# Tuning a minibinder against a Streptomyces OmpR/PhoB-type domain

The target is an OmpR/PhoB-type domain-containing protein from Streptomyces.

Target sequence: MLVARLRALARRAAAVAPPVLAGSDLSLDVAGRVCRRAGARVELTPREFAVLELLARRAGQAVSKTDLLYHAWPDEAVDPNLVEAHVSALRKKVDAAFHRKSLQTVRGIGYRLVDDRERD

Starting binder: MELTLEEVVEKMIEKVEKEKDDDYLHYSYELDDEWSLEADLTMENGKDAVAFILFIEGSNAFARLVIDLDGDKEEAKEELLEFLEENYENR

All the structures and binding effects described here come from computational prediction, and none has been measured at the bench.

## 1. E30D and T42S

The first mutant carries E30D, in the binder's first strand, and T42S, in a loop. Together they are predicted to strengthen binding. Both shorten a side chain while preserving its chemistry: D30 keeps the salt bridge to the target's K92, and S42 still hydrogen-bonds to the target's E84, though it no longer rests against it. These contacts don't explain the gain, and neither substitution can take the credit alone. Both carry forward into the running best.

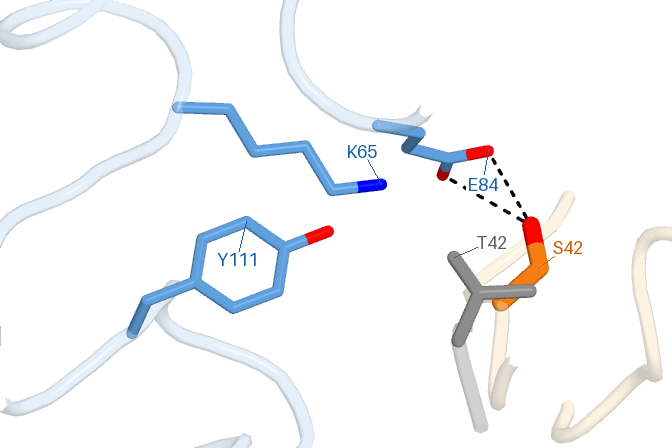
T42S near the target's K65, E84 and Y111, with the old side chain in gray, the new one in orange and target residues in blue. In every panel, a dashed line is a polar contact in that particular model; some don't hold up in repeat predictions, and the text doesn't count them.

## 2. Y24F and D40Y

With Y24F in a binder loop and D40Y in the second strand, the modelled interface deteriorates. Phenylalanine lacks the hydroxyl that bonded to the target's D95, and its ring trades contact with R91 and D95 for S102 and V114. Y40 lies against the target's E84 and S88, but gives up aspartate's hydrogen bond to S88 and salt bridge to R91. Either loss of polar pairing could be responsible, and both substitutions are dropped.

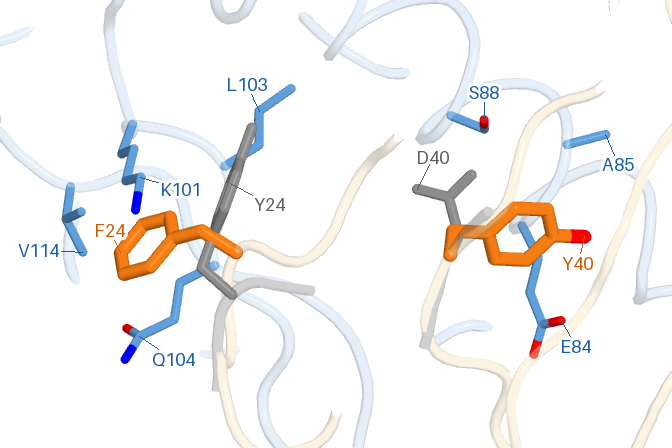
Y24F and D40Y with the target's E84, A85, S88, K101, L103, Q104 and V114.

## 3. D22E

D22E lengthens an acidic side chain in a binder loop, and predicted affinity rises. The residue hydrogen-bonds to the target's R107 through its backbone both before and after, so the benefit may be indirect. Elsewhere, the binder's H26 and S28 pick up contacts with the target's K92, while the binder's D23 loses a salt bridge to R107. E22 joins the running best.

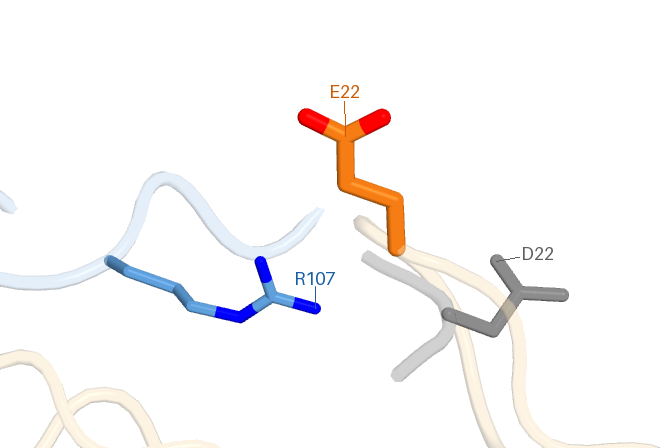
D22E beside the target's R107.

## 4. H26W and I53L

This mutant pairs H26W, in the first strand, with I53L, in the third, and is predicted to bind more weakly. H26 sits against the target's helical residues S88, R91 and K92. Tryptophan keeps the latter two and reaches A96 but loses S88, while the binder's Y24 slips off R91 and D95. Position 53 only grazes the target with either side chain. The larger ring may disturb its neighbours, though I53L could also contribute. Neither is kept.

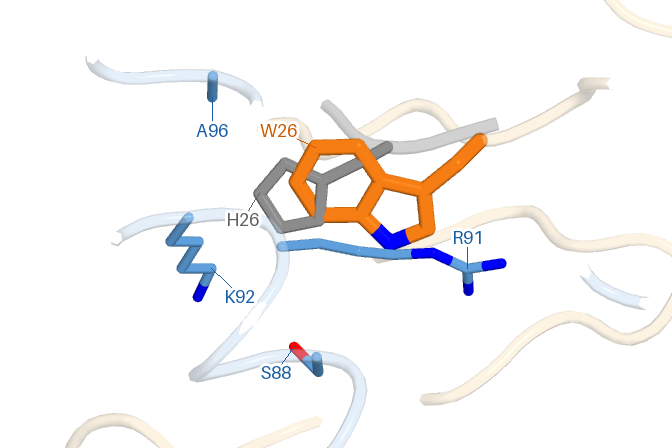
H26W among the target's S88, R91, K92 and A96.

## 5. H26L

When H26L is made alone, predicted binding is sharply reduced. The binder can no longer be placed on the target with confidence, so there are no new contacts to interpret. Leucine may be a poor stand-in for a flat ring lying along the target's S88, R91 and K92. The running best keeps H26.

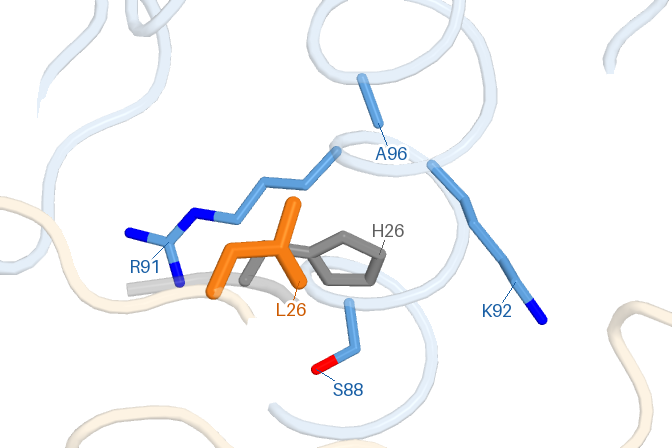
H26L with the target's S88, R91, K92 and A96.

## 6. E38W

E38W, in the binder's second strand, is predicted to weaken binding greatly. The salt bridge to the target's K92 gives way to a large ring pressed against S88, A89 and K92. The binder's D40 and F55 both lose their packing with S88, and its E57 ends up near the target's like-charged E48. Tryptophan is probably too bulky for this spot, and the mutant is set aside.

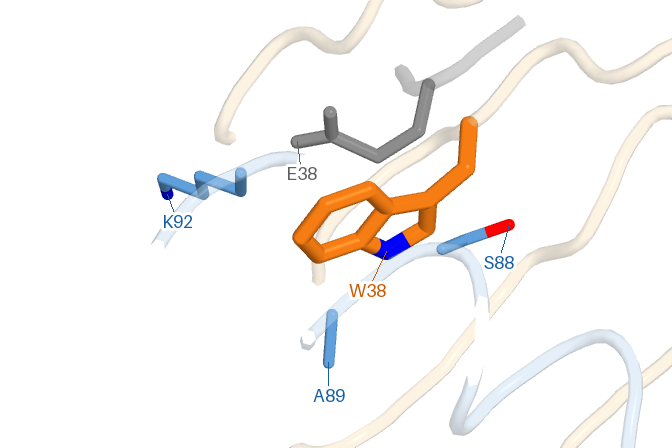
E38W against the target's S88, A89 and K92.

## 7. E44A

The next mutant has E44A in a binder loop, and predicted affinity falls steeply. E44 only brushes the target's N81, and alanine makes no consistent contact, which hardly accounts for so large an effect. The glutamate might support the loop's shape or the binder's overall charge balance. It stays in the running best.

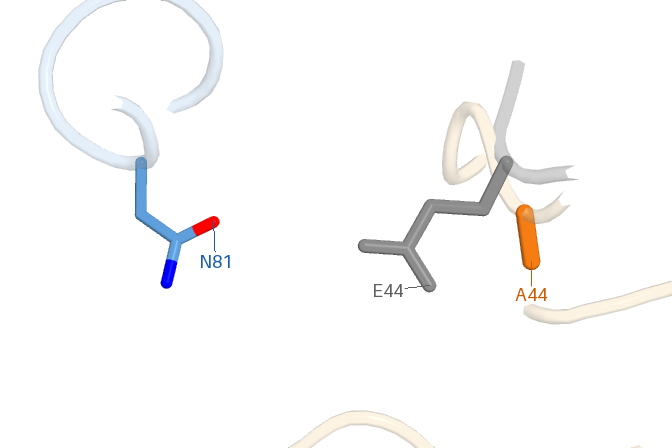
E44A near the target's N81.

## 8. Y24S

Y24S swaps the binder's loop tyrosine for a small polar residue. The modelled interface deteriorates badly, with no reliable binding arrangement emerging. Y24 nestles among the target's R91, D95, K101 and L103 and hydrogen-bonds to D95. Serine also has a hydroxyl, but presumably lacks the reach and surface to do either job. The substitution is discarded.

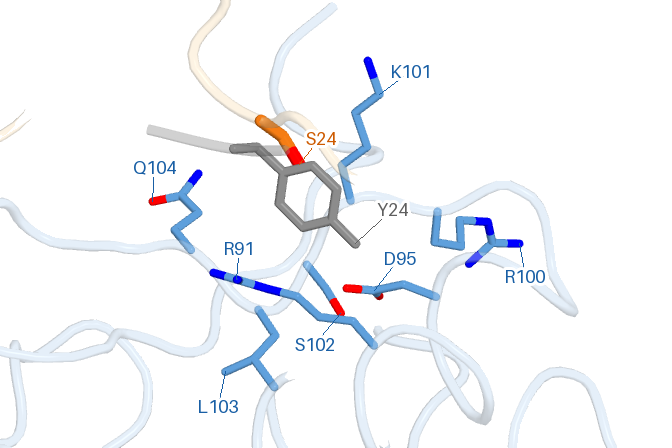
Y24S, with the mutant laid onto the earlier design's pose, among the target's R91, D95, R100 and K101 through Q104.

## 9. D30Y

With D30Y in the first strand, the binder is predicted to bind more weakly. In the running best, D30 is now only in marginal contact with the target's K92, and tyrosine gets no more purchase. The mutant also loses the hydrogen bond from the binder's S28 to K92. An acid may suit the neighbourhood of this lysine even without close pairing. D30 remains.

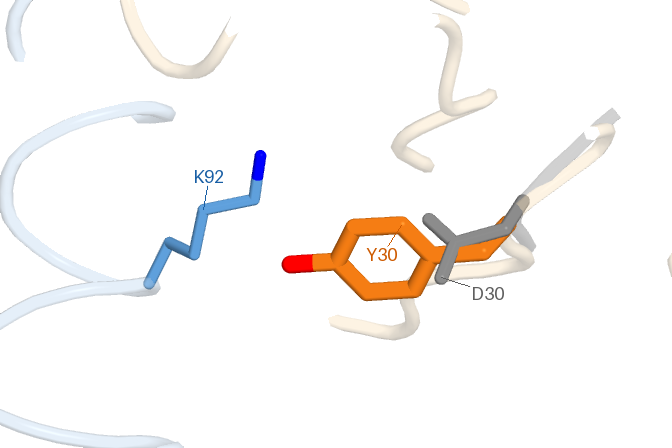
D30Y beside the target's K92.

## 10. E38V and R64E

Combining E38V in the second strand with R64E in the fourth is predicted to weaken binding severely. Valine loses the salt bridge to the target's K92 and only skims S88 and K92. Position 64 still touches the target's N81, but its salt bridge with E84 becomes a meeting of two negative charges, and the binder's E44 now lies near E84 too. Repulsion is a plausible cause, although it can't be separated from the valine's effect. Neither substitution carries forward.

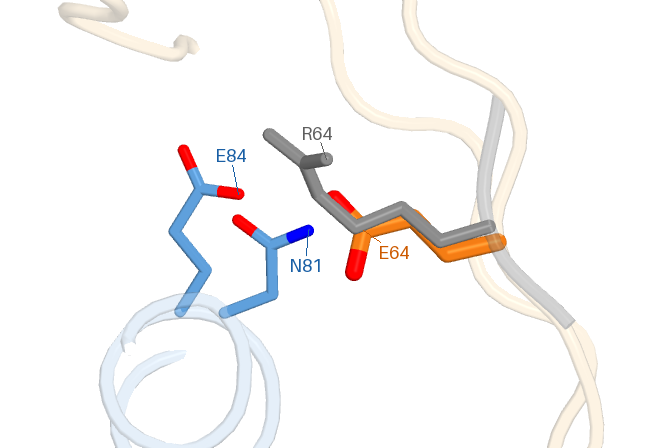
R64E facing the target's N81 and E84.

## 11. Y24W and H26Y

Y24W and H26Y enlarge two neighbouring binder rings, and predicted affinity drops a long way. W24 still hydrogen-bonds to the target's D95 and touches K101, but leaves R91 and L103. Y26, like the earlier tryptophan, gains the target's A96 at the expense of S88. The binder's S28 and E38 also lose their bonds to K92. The two rings may not fit this surface together, and the running best is unchanged.

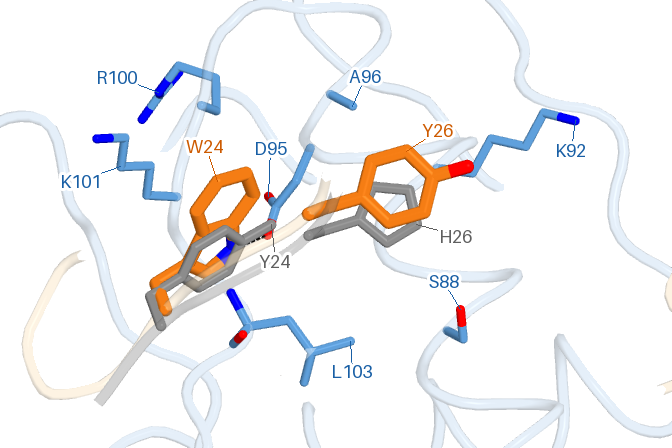
Y24W and H26Y with the target's S88, K92, D95, A96, R100, K101 and L103.

## 12. D48E and I53T

For the mutant with D48E in a binder loop and I53T in the third strand, predicted binding is greatly reduced. The longer E48 forms a salt bridge with the target's R107, which D48 only approached. Threonine, meanwhile, loses isoleucine's light contact with the target's E84, A85 and S88. A polar residue may be unwelcome there, or may unsettle the binder's sheet, but the pair leaves the cause open. A new salt bridge is no guarantee of progress, and both substitutions are left behind.

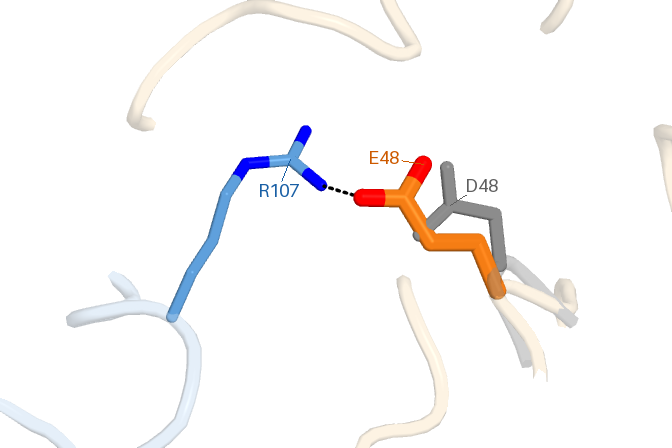
D48E and the target's R107, with the old binder laid onto the new pose.

## 13. H26G

H26G removes this first-strand side chain altogether, and the modelled interface deteriorates drastically. As with leucine, the prediction settles on no trustworthy placement. Glycine offers no side chain to lay against the target's S88, R91 and K92, and its flexibility may also loosen the strand. Histidine stays.

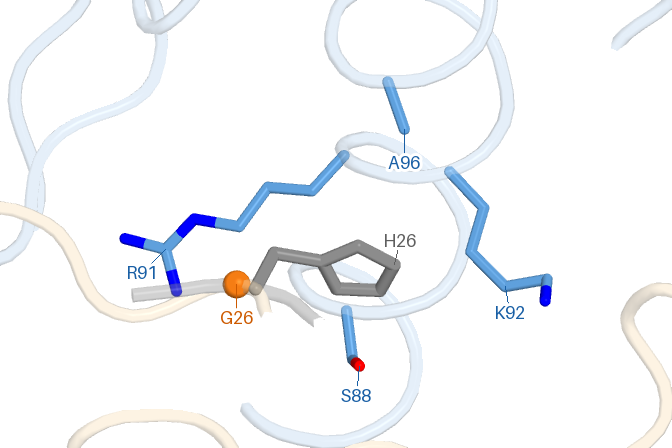
H26G with the target's S88, R91, K92 and A96.

## 14. D40E

Predicted affinity falls with D40E, which adds one methylene to a second-strand acid. Glutamate makes the same contacts as aspartate, touching and hydrogen-bonding to the target's S88 and forming a salt bridge with R91. The contacts therefore don't explain the result, though a longer, more flexible side chain may cost more to hold in place. The running best retains D40.

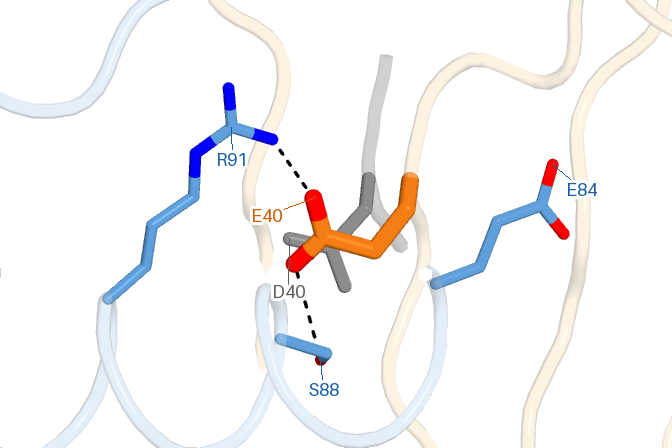
D40E near the target's E84, S88 and R91.

## 15. E38H

With E38H in the second strand, the binder is predicted to bind more tightly. Histidine gives up the salt bridge to the target's K92, but lies against that lysine and hydrogen-bonds to S88. The binder's S28 loses its bond to K92 as well, so this position evidently does not depend on charge pairing. A compact polar ring seems to fit where tryptophan was too large and valine made little contact. H38 enters the running best.

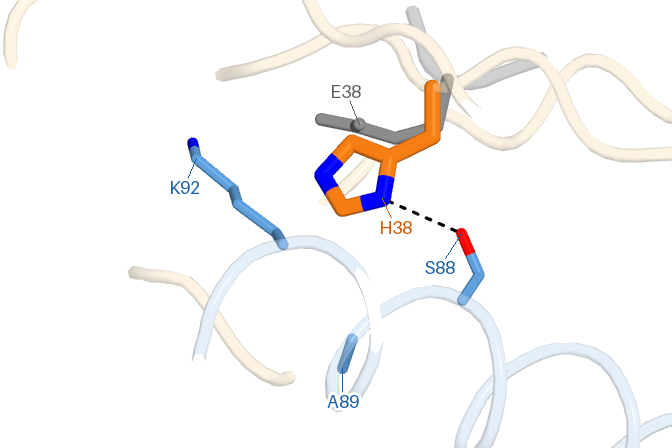
E38H against the target's S88, A89 and K92.

## 16. Y24S and H26F

Y24S and H26F, made together on the updated binder, are predicted to weaken binding. Of tyrosine's partners on the target, serine retains only K101, and the binder's E22 loses its backbone bond to R107. F26 preserves histidine's contacts with the target's S88, R91 and K92 and adds A96. The lost contacts point toward position 24 as the likelier cause. Neither substitution is adopted.

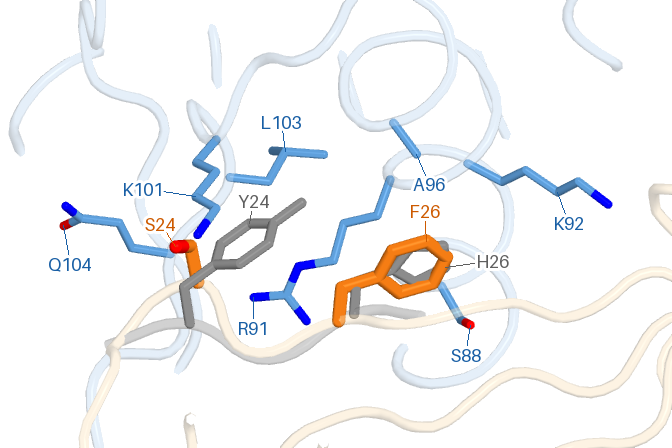
Y24S and H26F with the target's S88, R91, K92, A96, K101, L103 and Q104.

## 17. Y24S

Y24S alone, now in the binder carrying H38, makes predicted affinity fall sharply. Serine again touches only the target's K101, E22 loses its bond to R107, and the binder's F55 comes away from the target's S88 and A89. The fall is larger than in the previous mutant, which suggests that F26 partly cushions the loss of tyrosine. Whether F26 would help alongside Y24 is untested. The running best keeps its tyrosine.

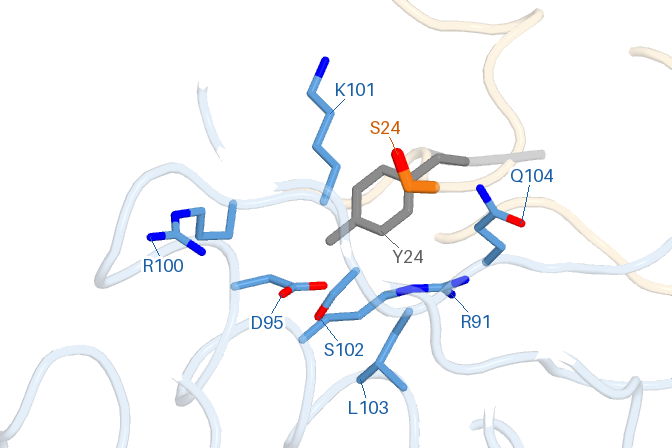
Y24S among the target's R91, D95, R100 and K101 through Q104.

## What this target wants

The best design overall is mutant 15, which carries D22E, E30D, E38H and T42S. It is predicted to bind much more tightly than the starting binder, with a confidently modelled interface.

Final binder: MELTLEEVVEKMIEKVEKEKDEDYLHYSYDLDDEWSLHADLSMENGKDAVAFILFIEGSNAFARLVIDLDGDKEEAKEELLEFLEENYENR

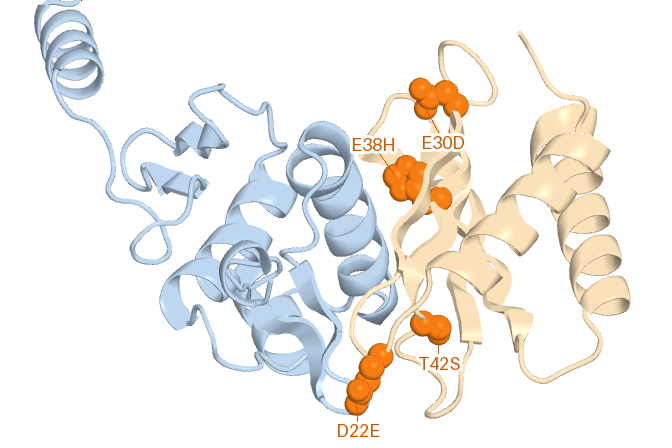
The whole final complex, with the target in pale blue, the binder in pale orange and side chains that differ from the start as orange spheres.

The predictions favor a binder sheet laid across the target helix bearing E84, S88, R91 and K92, with loops reaching toward T105 and R107. Binder positions 24 and 26 appear to anchor it. Tyrosine at 24 both fills the space among the target's R91, K101 and L103 and bonds to D95. Position 26 favors a modest flat ring: histidine serves, and phenylalanine looks tolerable, though it was only tried alongside S24.

Nearby, the models prefer histidine at binder position 38, against the target's S88 and K92, and a short aspartate at 40, pairing with S88 and R91. The best design also sets D30 opposite the target's K92, D48 opposite R107 and R64 opposite E84, while I53 and F55 cover the target's A85. Glutamate is favored at binder positions 22 and 44, for reasons their own contacts don't reveal.

The predictions argue against serine at 24, leucine or glycine at 26, tyrosine at 30, tryptophan at 38, glutamate at 40 and alanine at 44. Larger rings at 24 and 26, an acid at 64 and threonine at 53 also look risky, although each was tried only as part of a pair.